Client: The target is an SH3 domain-containing protein from Streptomyces, with this sequence: MLSSVKRALTRRRRAATVAVTALLVTGAGLTFAPSASADAFRCPSGFGSDSQSMCAYVDITSGTLTVRSGPGTNYGSVGSLSDGTLVEVDCWDYGTSVNGYNIWTNLYSAGGNRWVSDYYLTTGRVQNFIRQC

The starting design is this minibinder: QFFSALRSLSRSEKEELVRYFEEQGASATEMAAVLIDVALERGESPEEVRAAFKETFPNLVIDDGGTLLERDFESGEPAPISAARFARILARRV

This is the structural model for those sequences.
């Protein structure tokens, strides 16, 4: 697979190079670009509920992320979160499908009733980092 | 079909693919275009590729200008998706 992708990108860029002769824009790839498979991580000191708390960020293109009372779009809204919000993640469970993805993450709270689709978190494979509820 | 194979990649294979795109400085639009090119090169029809792309990325659409957009889950309103977010979608177990 990767070899086919490499050939296709090279071919596409060669075609674009022939079409663009007036400007040379050297896009320097940053070696420190965030990993696309960003994972859940230990919460910053003083943020989480305890020293082993796990955190992630909200990751949406636009609008707000709906927080629901259970693991599914059939549960009512209990709030919303903005892109880039840091959250403490407690456990995961299966729920309704969102864009072909059926994993929901419980955000730590006293009532345990704050759920988001894990599709919109930077948890990576959430099963590797927190327990199933 | 190619998009089924893409979804079935291991975590390390998905990470290697995404790392390649990041090293190349590929935009989300360019990543999507390259994946579509590979599906077409394997002999899939444009109609089959379009359907497979939609099945794989139900919330994404390519506009008339070729830009990859993500539809807001609630409103359906499209907005340009970042390279970093599309790369995270590719690396995810979906």
């Amino acid at each position: 697979m990767l070899s086919s992708v490499k050939r296709a990108l090279t071919r596409r860029r060669r075609a674009a190079t022939v079409a663009v002769t007036a400007l040379l824009v050297t896009g320097a790839g940053l070696t420190f670009a965030p990993s696309a498979s960003a994972d859940a991580f230990r919460c910053p000191s003083g943020f989480g509920s305890d020293s082993q708390s796990m955190c992630a960020y909200v990751d949406i293109t636009s609008g707000t992320l709906t927080v629901r009372s259970g693991p599914g779009t059939n549960y009512g809204s209990v709030g919303s979160l903005s892109d880039g919000t840091l959250v403490e993640v407690d456990c995961w469970d299966y729920g309704t499908s969102v864009n072909g993805y059926n994993i929901w993450t419980n955000l730590y709270s006293a009532g345990g009733n704050r759920w988001v689709s894990d599709y919109y978190l930077t948890t990576g494979r959430v099963q590797n980092f927190i327990r199933q509820c | 079909q190619f998009f089924s194979a893409l979804r079935s990649l291991s975590r390390s294979e998905k990470e290697e693919l995404v790392r390649y795109f990041e090293e190349q400085g590929a935009s989300a639009t360019e990543m999507a275009a390259v994946l579509i090119d590979v599906a077409l090169e394997r002999g899939e029809s444009p109609e089959e590729v379009r359907a497979a792309f939609k099945e794989t990325f139900p919330n994404l659409v390519i506009d008339d200008g070729g830009t990859l957009l993500e539809r807001d889950f609630e409103s359906g309103e499209p907005a340009p998706i970042s390279a970093a977010r599309f790369a995270r979608i590719l690396a995810r177990r979906v």

Consultant: All the structures and binding effects here come from computation rather than measurement.

Client: In the first trial, should changing the binder's Arg93 to Ala make it bind worse than the starting design?

Consultant: No, it should bind about the same. Arg93, in the binder's last helix, rests against the target's Arg125, close to a like charge. Alanine gives up both the packing and the repulsion, which may cancel out, although the pose also shifts. The starting design remains the template, our best so far.

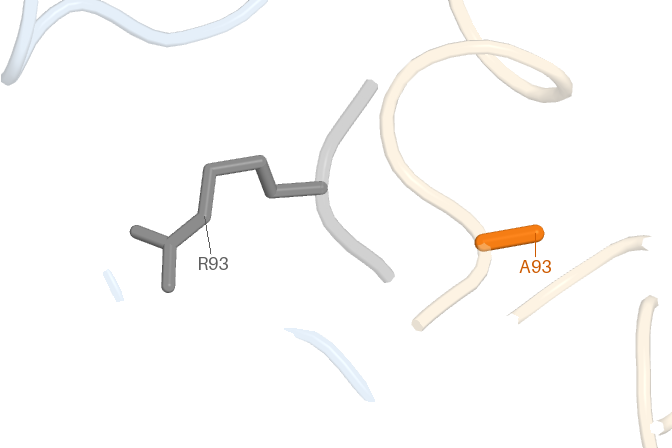
Arg93 to Ala, with the old binder overlaid on the new pose, the old side chain gray and the new one orange; target residues, blue in these close-ups, are too distant to appear. Throughout, dashed lines are the polar contacts of just the one model drawn; the discussion ignores those that don't recur across predictions.

Client: True or false: Leu9 to Trp with Ala33 to Gly would outperform the template.

Consultant: True, it is predicted to outperform it. The binder's loop residue 9 packs against the target's Met1 either way, but tryptophan offers a broader surface. In the third helix, Ala33's packing on the target's Arg12 gives way to a backbone hydrogen bond from glycine. Either could outweigh the few contacts lost elsewhere, and both replacements enter the template.

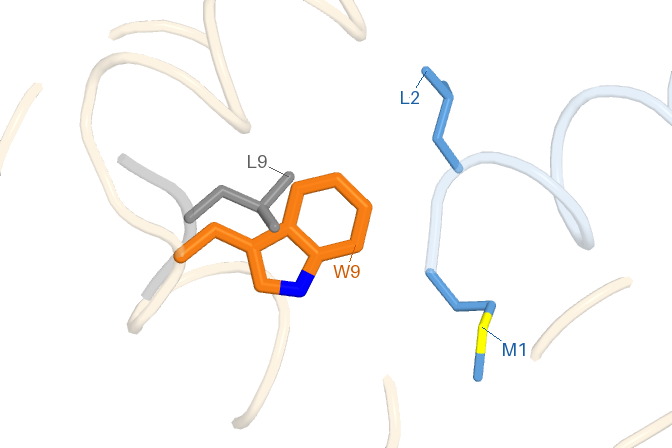
Leu9 to Trp, with the target's Met1 and Leu2.

Client: Does Asp72 to Ser with Glu74 to Tyr give a stronger binder or a weaker one?

Consultant: A far weaker one in the prediction, with no reliable pose. Asp72 only grazes the target, but the binder's loop residue Glu74 hydrogen-bonds to the target's Thr66 and forms a salt bridge with its Arg68. Tyrosine cannot supply that negative charge, which is the likelier cause.

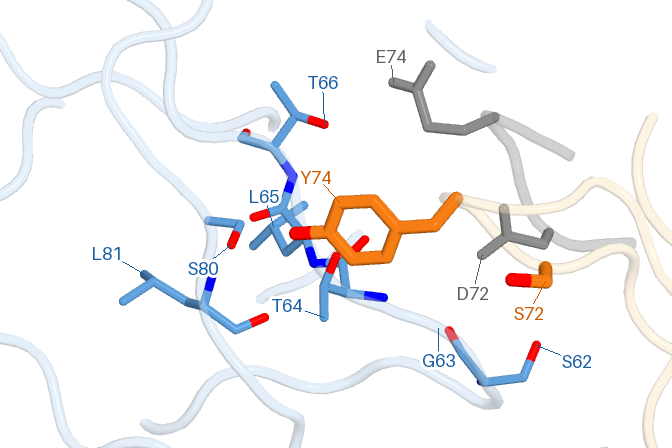
Glu74 to Tyr and Asp72 to Ser, overlaid on the template's pose near the target's Ser62, Gly63 and Thr66.

Client: Hypothetically, would Glu30 to Arg with Leu35 to Phe make binding worse or better?

Consultant: Much worse, as modelled. Both sit in the binder's third helix. Glu30 forms a salt bridge with the target's Arg13, and arginine keeps the packing but puts two positive charges together. Residue 35 hardly reaches the target's Val5 in either form, so I suspect the charge reversal.

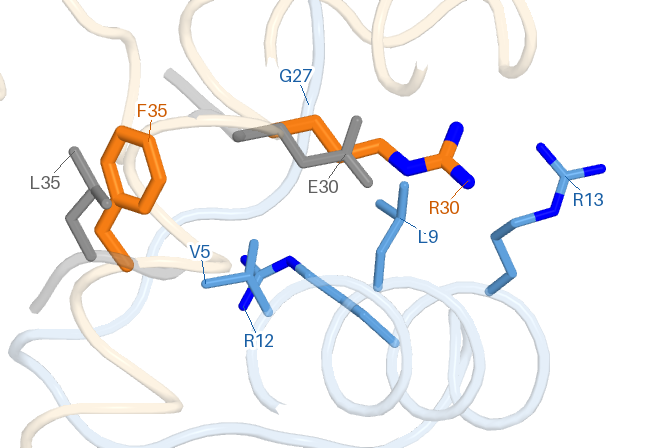
Glu30 to Arg and Leu35 to Phe, with the target's Val5, Leu9, Arg12 and Arg13.

Client: Is Glu22 to Arg with Arg93 to Ala expected to enhance or reduce affinity?

Consultant: It is expected to reduce it sharply. Glu22, in the binder's second helix, has no lasting target contact, and arginine merely brushes the target's Pro34. Residue 93 loses only a faint touch on the target's Tyr101. Its earlier tolerance of alanine casts suspicion on Arg22, but the contacts do not explain the drop.

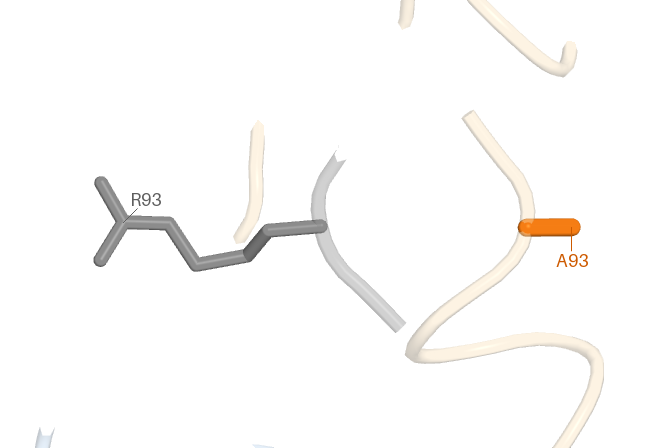
Arg93 to Ala, with the old binder overlaid on the new pose and no target residue near enough to show.

Client: Should we expect Arg11 to His with Asn59 to Gln to bind worse than the template?

Consultant: Yes, far worse, and no dependable pose emerges. The binder's Arg11 is marginal in this template. Its loop residue Asn59, however, lies against the target's Asn99 and Tyr119 and hydrogen-bonds to the tyrosine. Glutamine's extra carbon may misplace the amide, though the two effects cannot be separated.

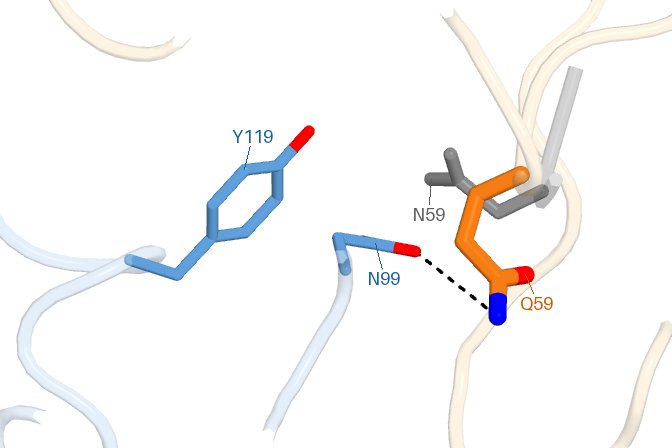
Asn59 to Gln, with the target's Asn99 and Tyr119.

Client: True or false: Glu15 to Asn with Arg88 to Met would beat the template.

Consultant: False, it is predicted to fall far behind, without a settled pose. The binder's Glu15 makes no steady target contact, whereas Arg88, in its last helix, forms a salt bridge with the target's Asp59. Methionine is long but uncharged, so losing that bridge is a plausible cause.

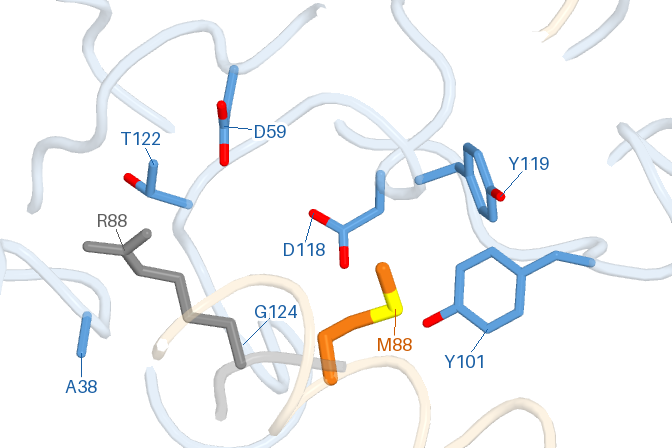
Arg88 to Met, with target residues including Asp59 and Thr122.

Client: Which describes Glu30 to Asp with Glu70 to Asn, stronger or weaker?

Consultant: Much weaker by prediction, and the pose is uncertain. The binder's Glu30 pairs with the target's Arg13, while Glu70, on a binder strand, packs against and hydrogen-bonds to the target's Thr61. Both replacements shorten the side chain, and asparagine also removes a charge. Either could leave a partner out of reach.

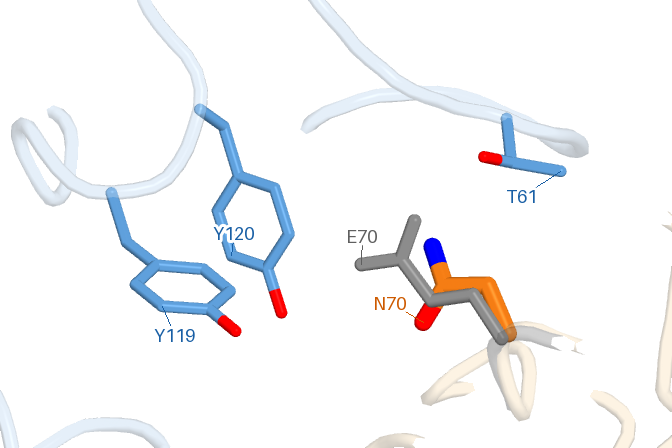
Glu70 to Asn, overlaid on the template's pose beside the target's Thr61, Tyr119 and Tyr120.

Client: Would Glu74 to Gln alone make the binder worse or better?

Consultant: Far worse, the prediction says, with no trustworthy placement on the target. Glutamine retains glutamate's length and could still hydrogen-bond to the target's Thr66, but it cannot form the salt bridge with the target's Arg68. As the only replacement here, it strongly suggests that the charge itself matters.

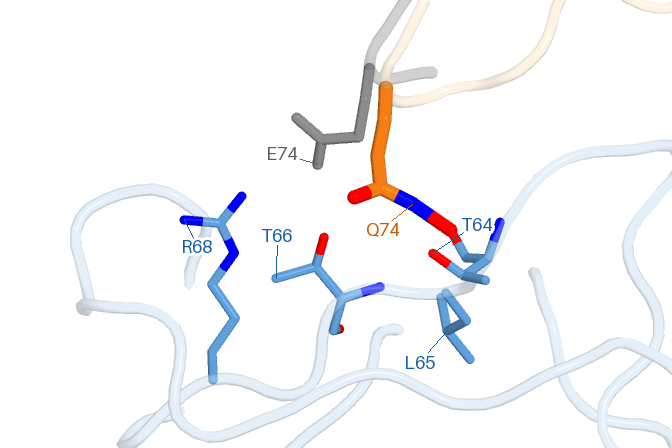
Glu74 to Gln, with the target's Thr64, Leu65, Thr66 and Arg68.

Client: Is Arg88 to Lys with Ile89 to Val expected to raise or lower affinity?

Consultant: It is expected to lower it greatly, leaving no reliable pose. Lysine keeps the charge but lacks the reach and broad hydrogen-bonding group that arginine offers the target's Asp59. Valine shortens the binder side chain resting on the target's Tyr119. Either conservative change could be responsible.

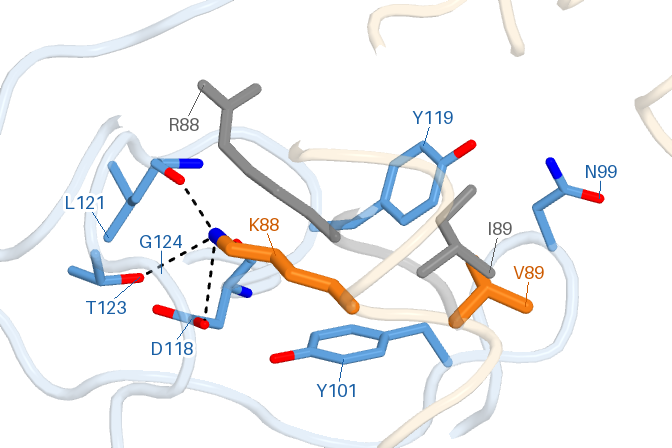
Arg88 to Lys and Ile89 to Val, with target residues including Tyr101, Asp118 and Tyr119.

Client: Should Asp72 to Val with Arg85 to His bind worse than the template?

Consultant: Yes, it should bind far worse, and its pose is unresolved. The binder's Asp72 is peripheral. Arg85, in its last helix, engages both the side chain and backbone of the target's Asp59 and packs on the target's Ile60 and Tyr120. Histidine, shorter and mostly neutral, probably cannot sustain that network.

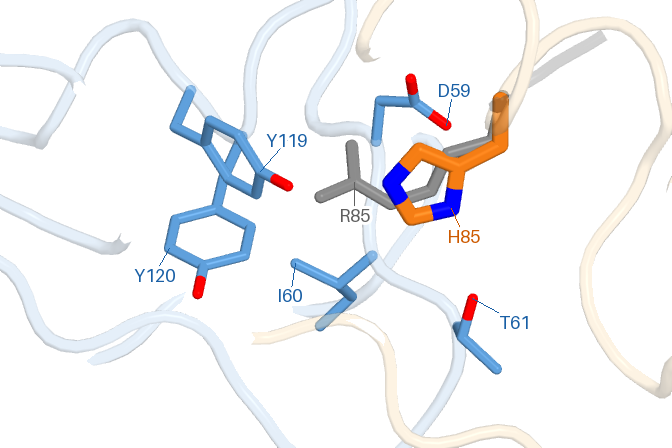
Arg85 to His, overlaid on the template's pose near the target's Asp59, Ile60 and Tyr120.

Client: True or false: Arg92 to Lys would outperform the template.

Consultant: True, and by a wide predicted margin. In the binder's last helix, Arg92 packs on the target's Tyr101 and Tyr119, forms a salt bridge with Asp118, and hydrogen-bonds to the backbone of Asp118, Tyr119 and Leu121. Lysine keeps all this except the Tyr119 backbone bond, and adds hydrogen bonds to the target's Thr123 and Gly124 backbone. Its compact charged tip seems to fit this loop better. Lys92 joins the template.

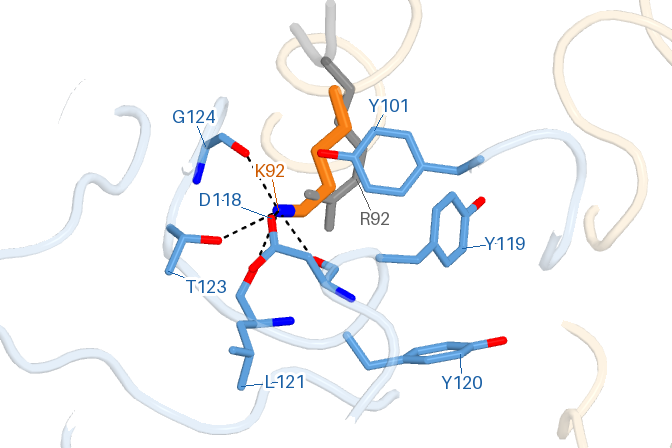
Arg92 to Lys, with the target's Tyr101, Asp118, Tyr119, Leu121, Thr123 and Gly124.

Client: Is the variant with Glu74 to Ser and Glu77 to Gln stronger or weaker?

Consultant: Far weaker in the model, with no convincing pose. The binder's Glu77 only skims the target's Ser62. Serine at 74 is short and neutral, so it cannot replace the salt bridge to the target's Arg68. That agrees with the glutamine result, even with Lys92 now present.

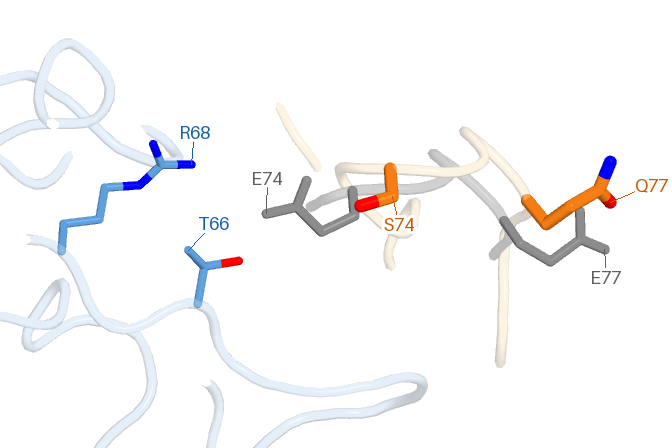
Glu74 to Ser and Glu77 to Gln, with the target's Thr66 and Arg68.

Client: Hypothetically, would Lys14 to Ile with Phe73 to Pro make binding worse or better?

Consultant: Better, as predicted. Neither residue at binder position 14 holds a target contact. In the loop, Phe73 packs on the target's Thr73, Val98 and Tyr120, whereas proline lies against its Ile60 and Tyr120. Proline may also stiffen the loop carrying the binder's Glu74, but the credit cannot be divided. Both replacements enter the template.

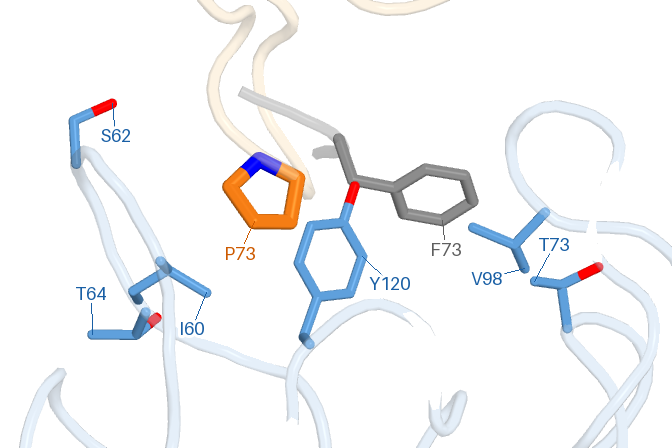
Phe73 to Pro, with target residues including Ile60, Thr73, Val98 and Tyr120.

Client: Is Ile89 to Leu expected to enhance affinity or reduce it?

Consultant: It is expected to do neither. Both side chains pack from the binder's last helix onto the target's Tyr119. They are equally large and hydrophobic, so the branching seems unimportant. The template keeps isoleucine.

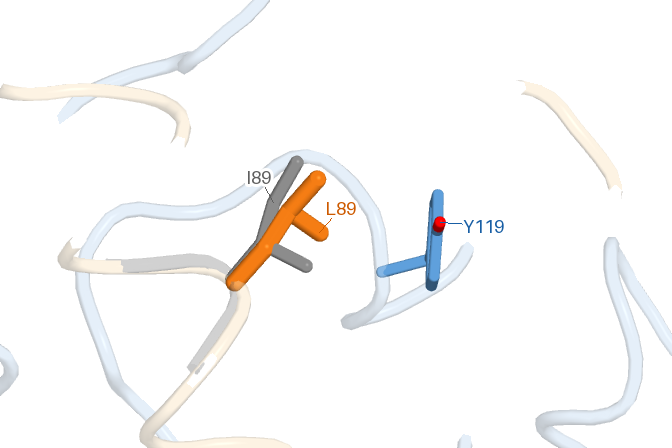
Ile89 to Leu, with the target's Tyr119.

Client: Should Pro73 to Trp with Lys92 to Val bind worse than the template?

Consultant: Yes, it should be much worse. Tryptophan exchanges contact with the target's Ile60 for Val98 and gains a hydrogen bond to its Tyr120. Valine, though, retains only packing on the target's Tyr101, losing lysine's salt bridge and all its hydrogen bonds. That loss probably dominates.

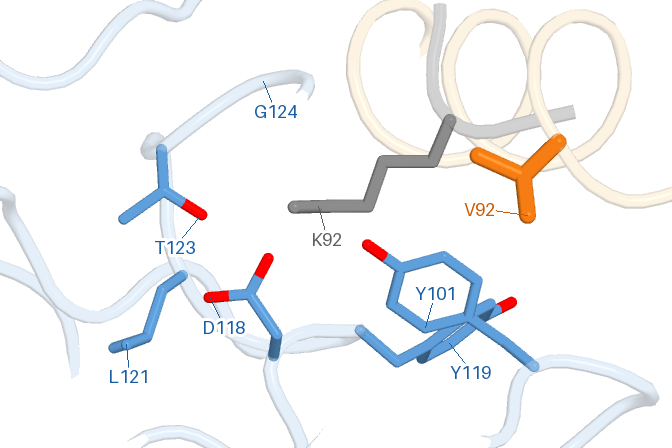
Lys92 to Val, with target residues including Tyr101, Asp118 and Thr123.

Client: True or false: Glu22 to Ser with Leu35 to Tyr would beat the template.

Consultant: False, the two are predicted to roughly tie. Binder residue 22 trades a slight touch on the target's Ala36 for others on Thr31 and Phe32, while residue 35 loses its faint contact with the target's Val5. Neither appears to carry the interface, and the template stands.

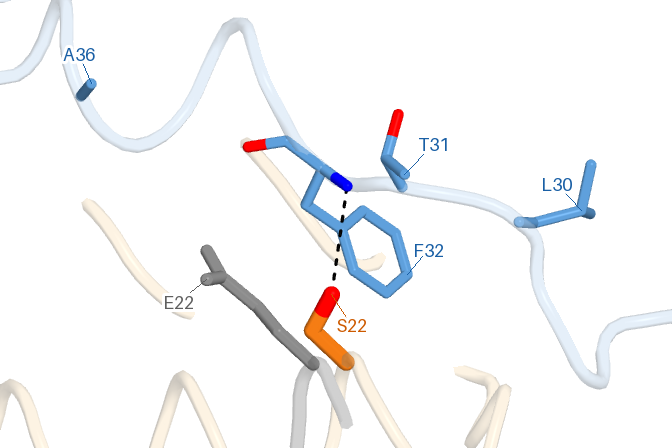
Glu22 to Ser, with the target's Leu30, Thr31, Phe32 and Ala36.

Client: Does Arg88 to Lys with Val94 to Ala make a stronger or a weaker binder?

Consultant: A far weaker one by prediction, lacking a reliable pose. The binder's terminal Val94 scarcely meets the target, while Arg88 pairs with the target's Asp59 and packs on its Thr122. Lysine at 88 has now accompanied a large drop with different partners, which implicates it without isolating it.

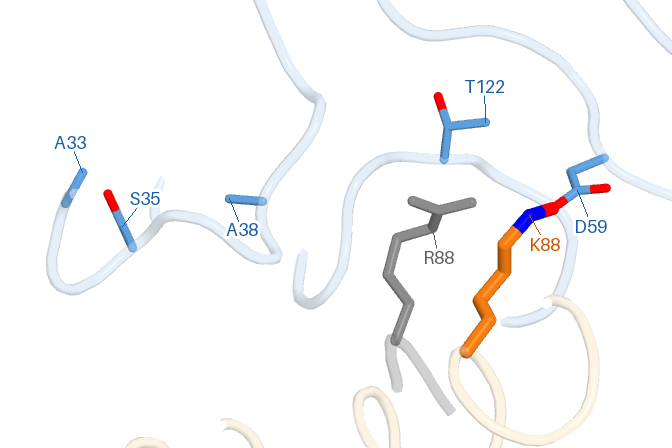
Arg88 to Lys, with target residues including Ala38, Asp59 and Thr122.

Client: Would Pro80 to Leu make binding worse or better?

Consultant: Neither, according to the prediction. This binder strand position only brushes the target's Thr61 with either side chain, so leucine's extra bulk apparently finds little to pack against. The template stays.

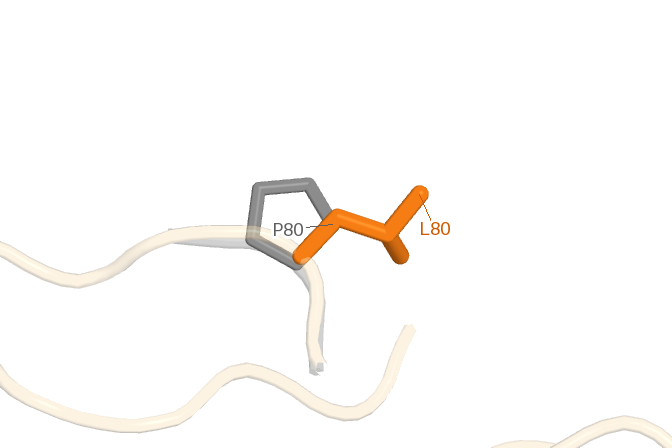
Pro80 to Leu, with no target residue near enough to show.

Client: Which design is best overall, and what does this target want?

Consultant: The best carries Leu9 to Trp, Lys14 to Ile, Ala33 to Gly, Phe73 to Pro and Arg92 to Lys. It is predicted to bind far better than the start, with a confidently modelled interface.

Its sequence is: QFFSALRSWSRSEIEELVRYFEEQGASATEMAGVLIDVALERGESPEEVRAAFKETFPNLVIDDGGTLLERDPESGEPAPISAARFARILAKRV

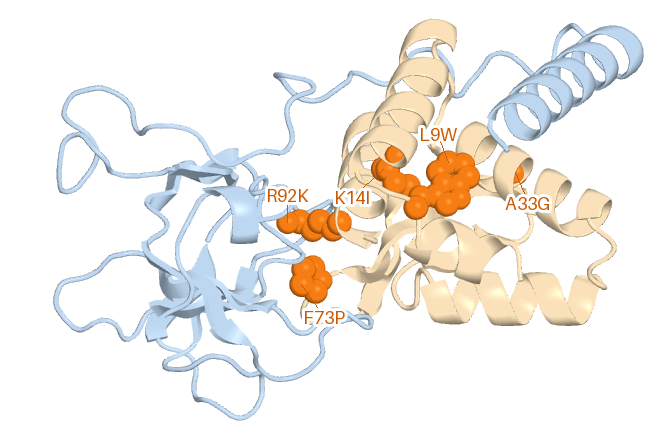
The whole final complex, with the target pale blue, the binder pale orange and side chains that differ from the start as orange spheres.

Consultant: The predictions favor precisely matched charges. The clearest evidence from single replacements supports binder Glu74 facing the target's Arg68, and binder Lys92 in the target's loop from Asp118 to Gly124. Paired replacements suggest keeping the binder's Arg85 and Arg88 on the target's Asp59, Glu30 on its Arg13, Glu70 on its Thr61 and Asn59 on its Tyr119.

For packing, they favor isoleucine or leucine at binder position 89, and the combinations Trp9 with Gly33 and Ile14 with Pro73. The binder's Leu17, Tyr20, Phe21, Val34 and Val38 cover the target's N-terminal helix around Val5 and Leu9, although no trial tests them.

They argue against neutralizing or reversing the paired charges, shortening side chains that reach polar partners, and treating lysine and arginine as interchangeable: lysine is favored at binder position 92, but arginine appears preferable at 88.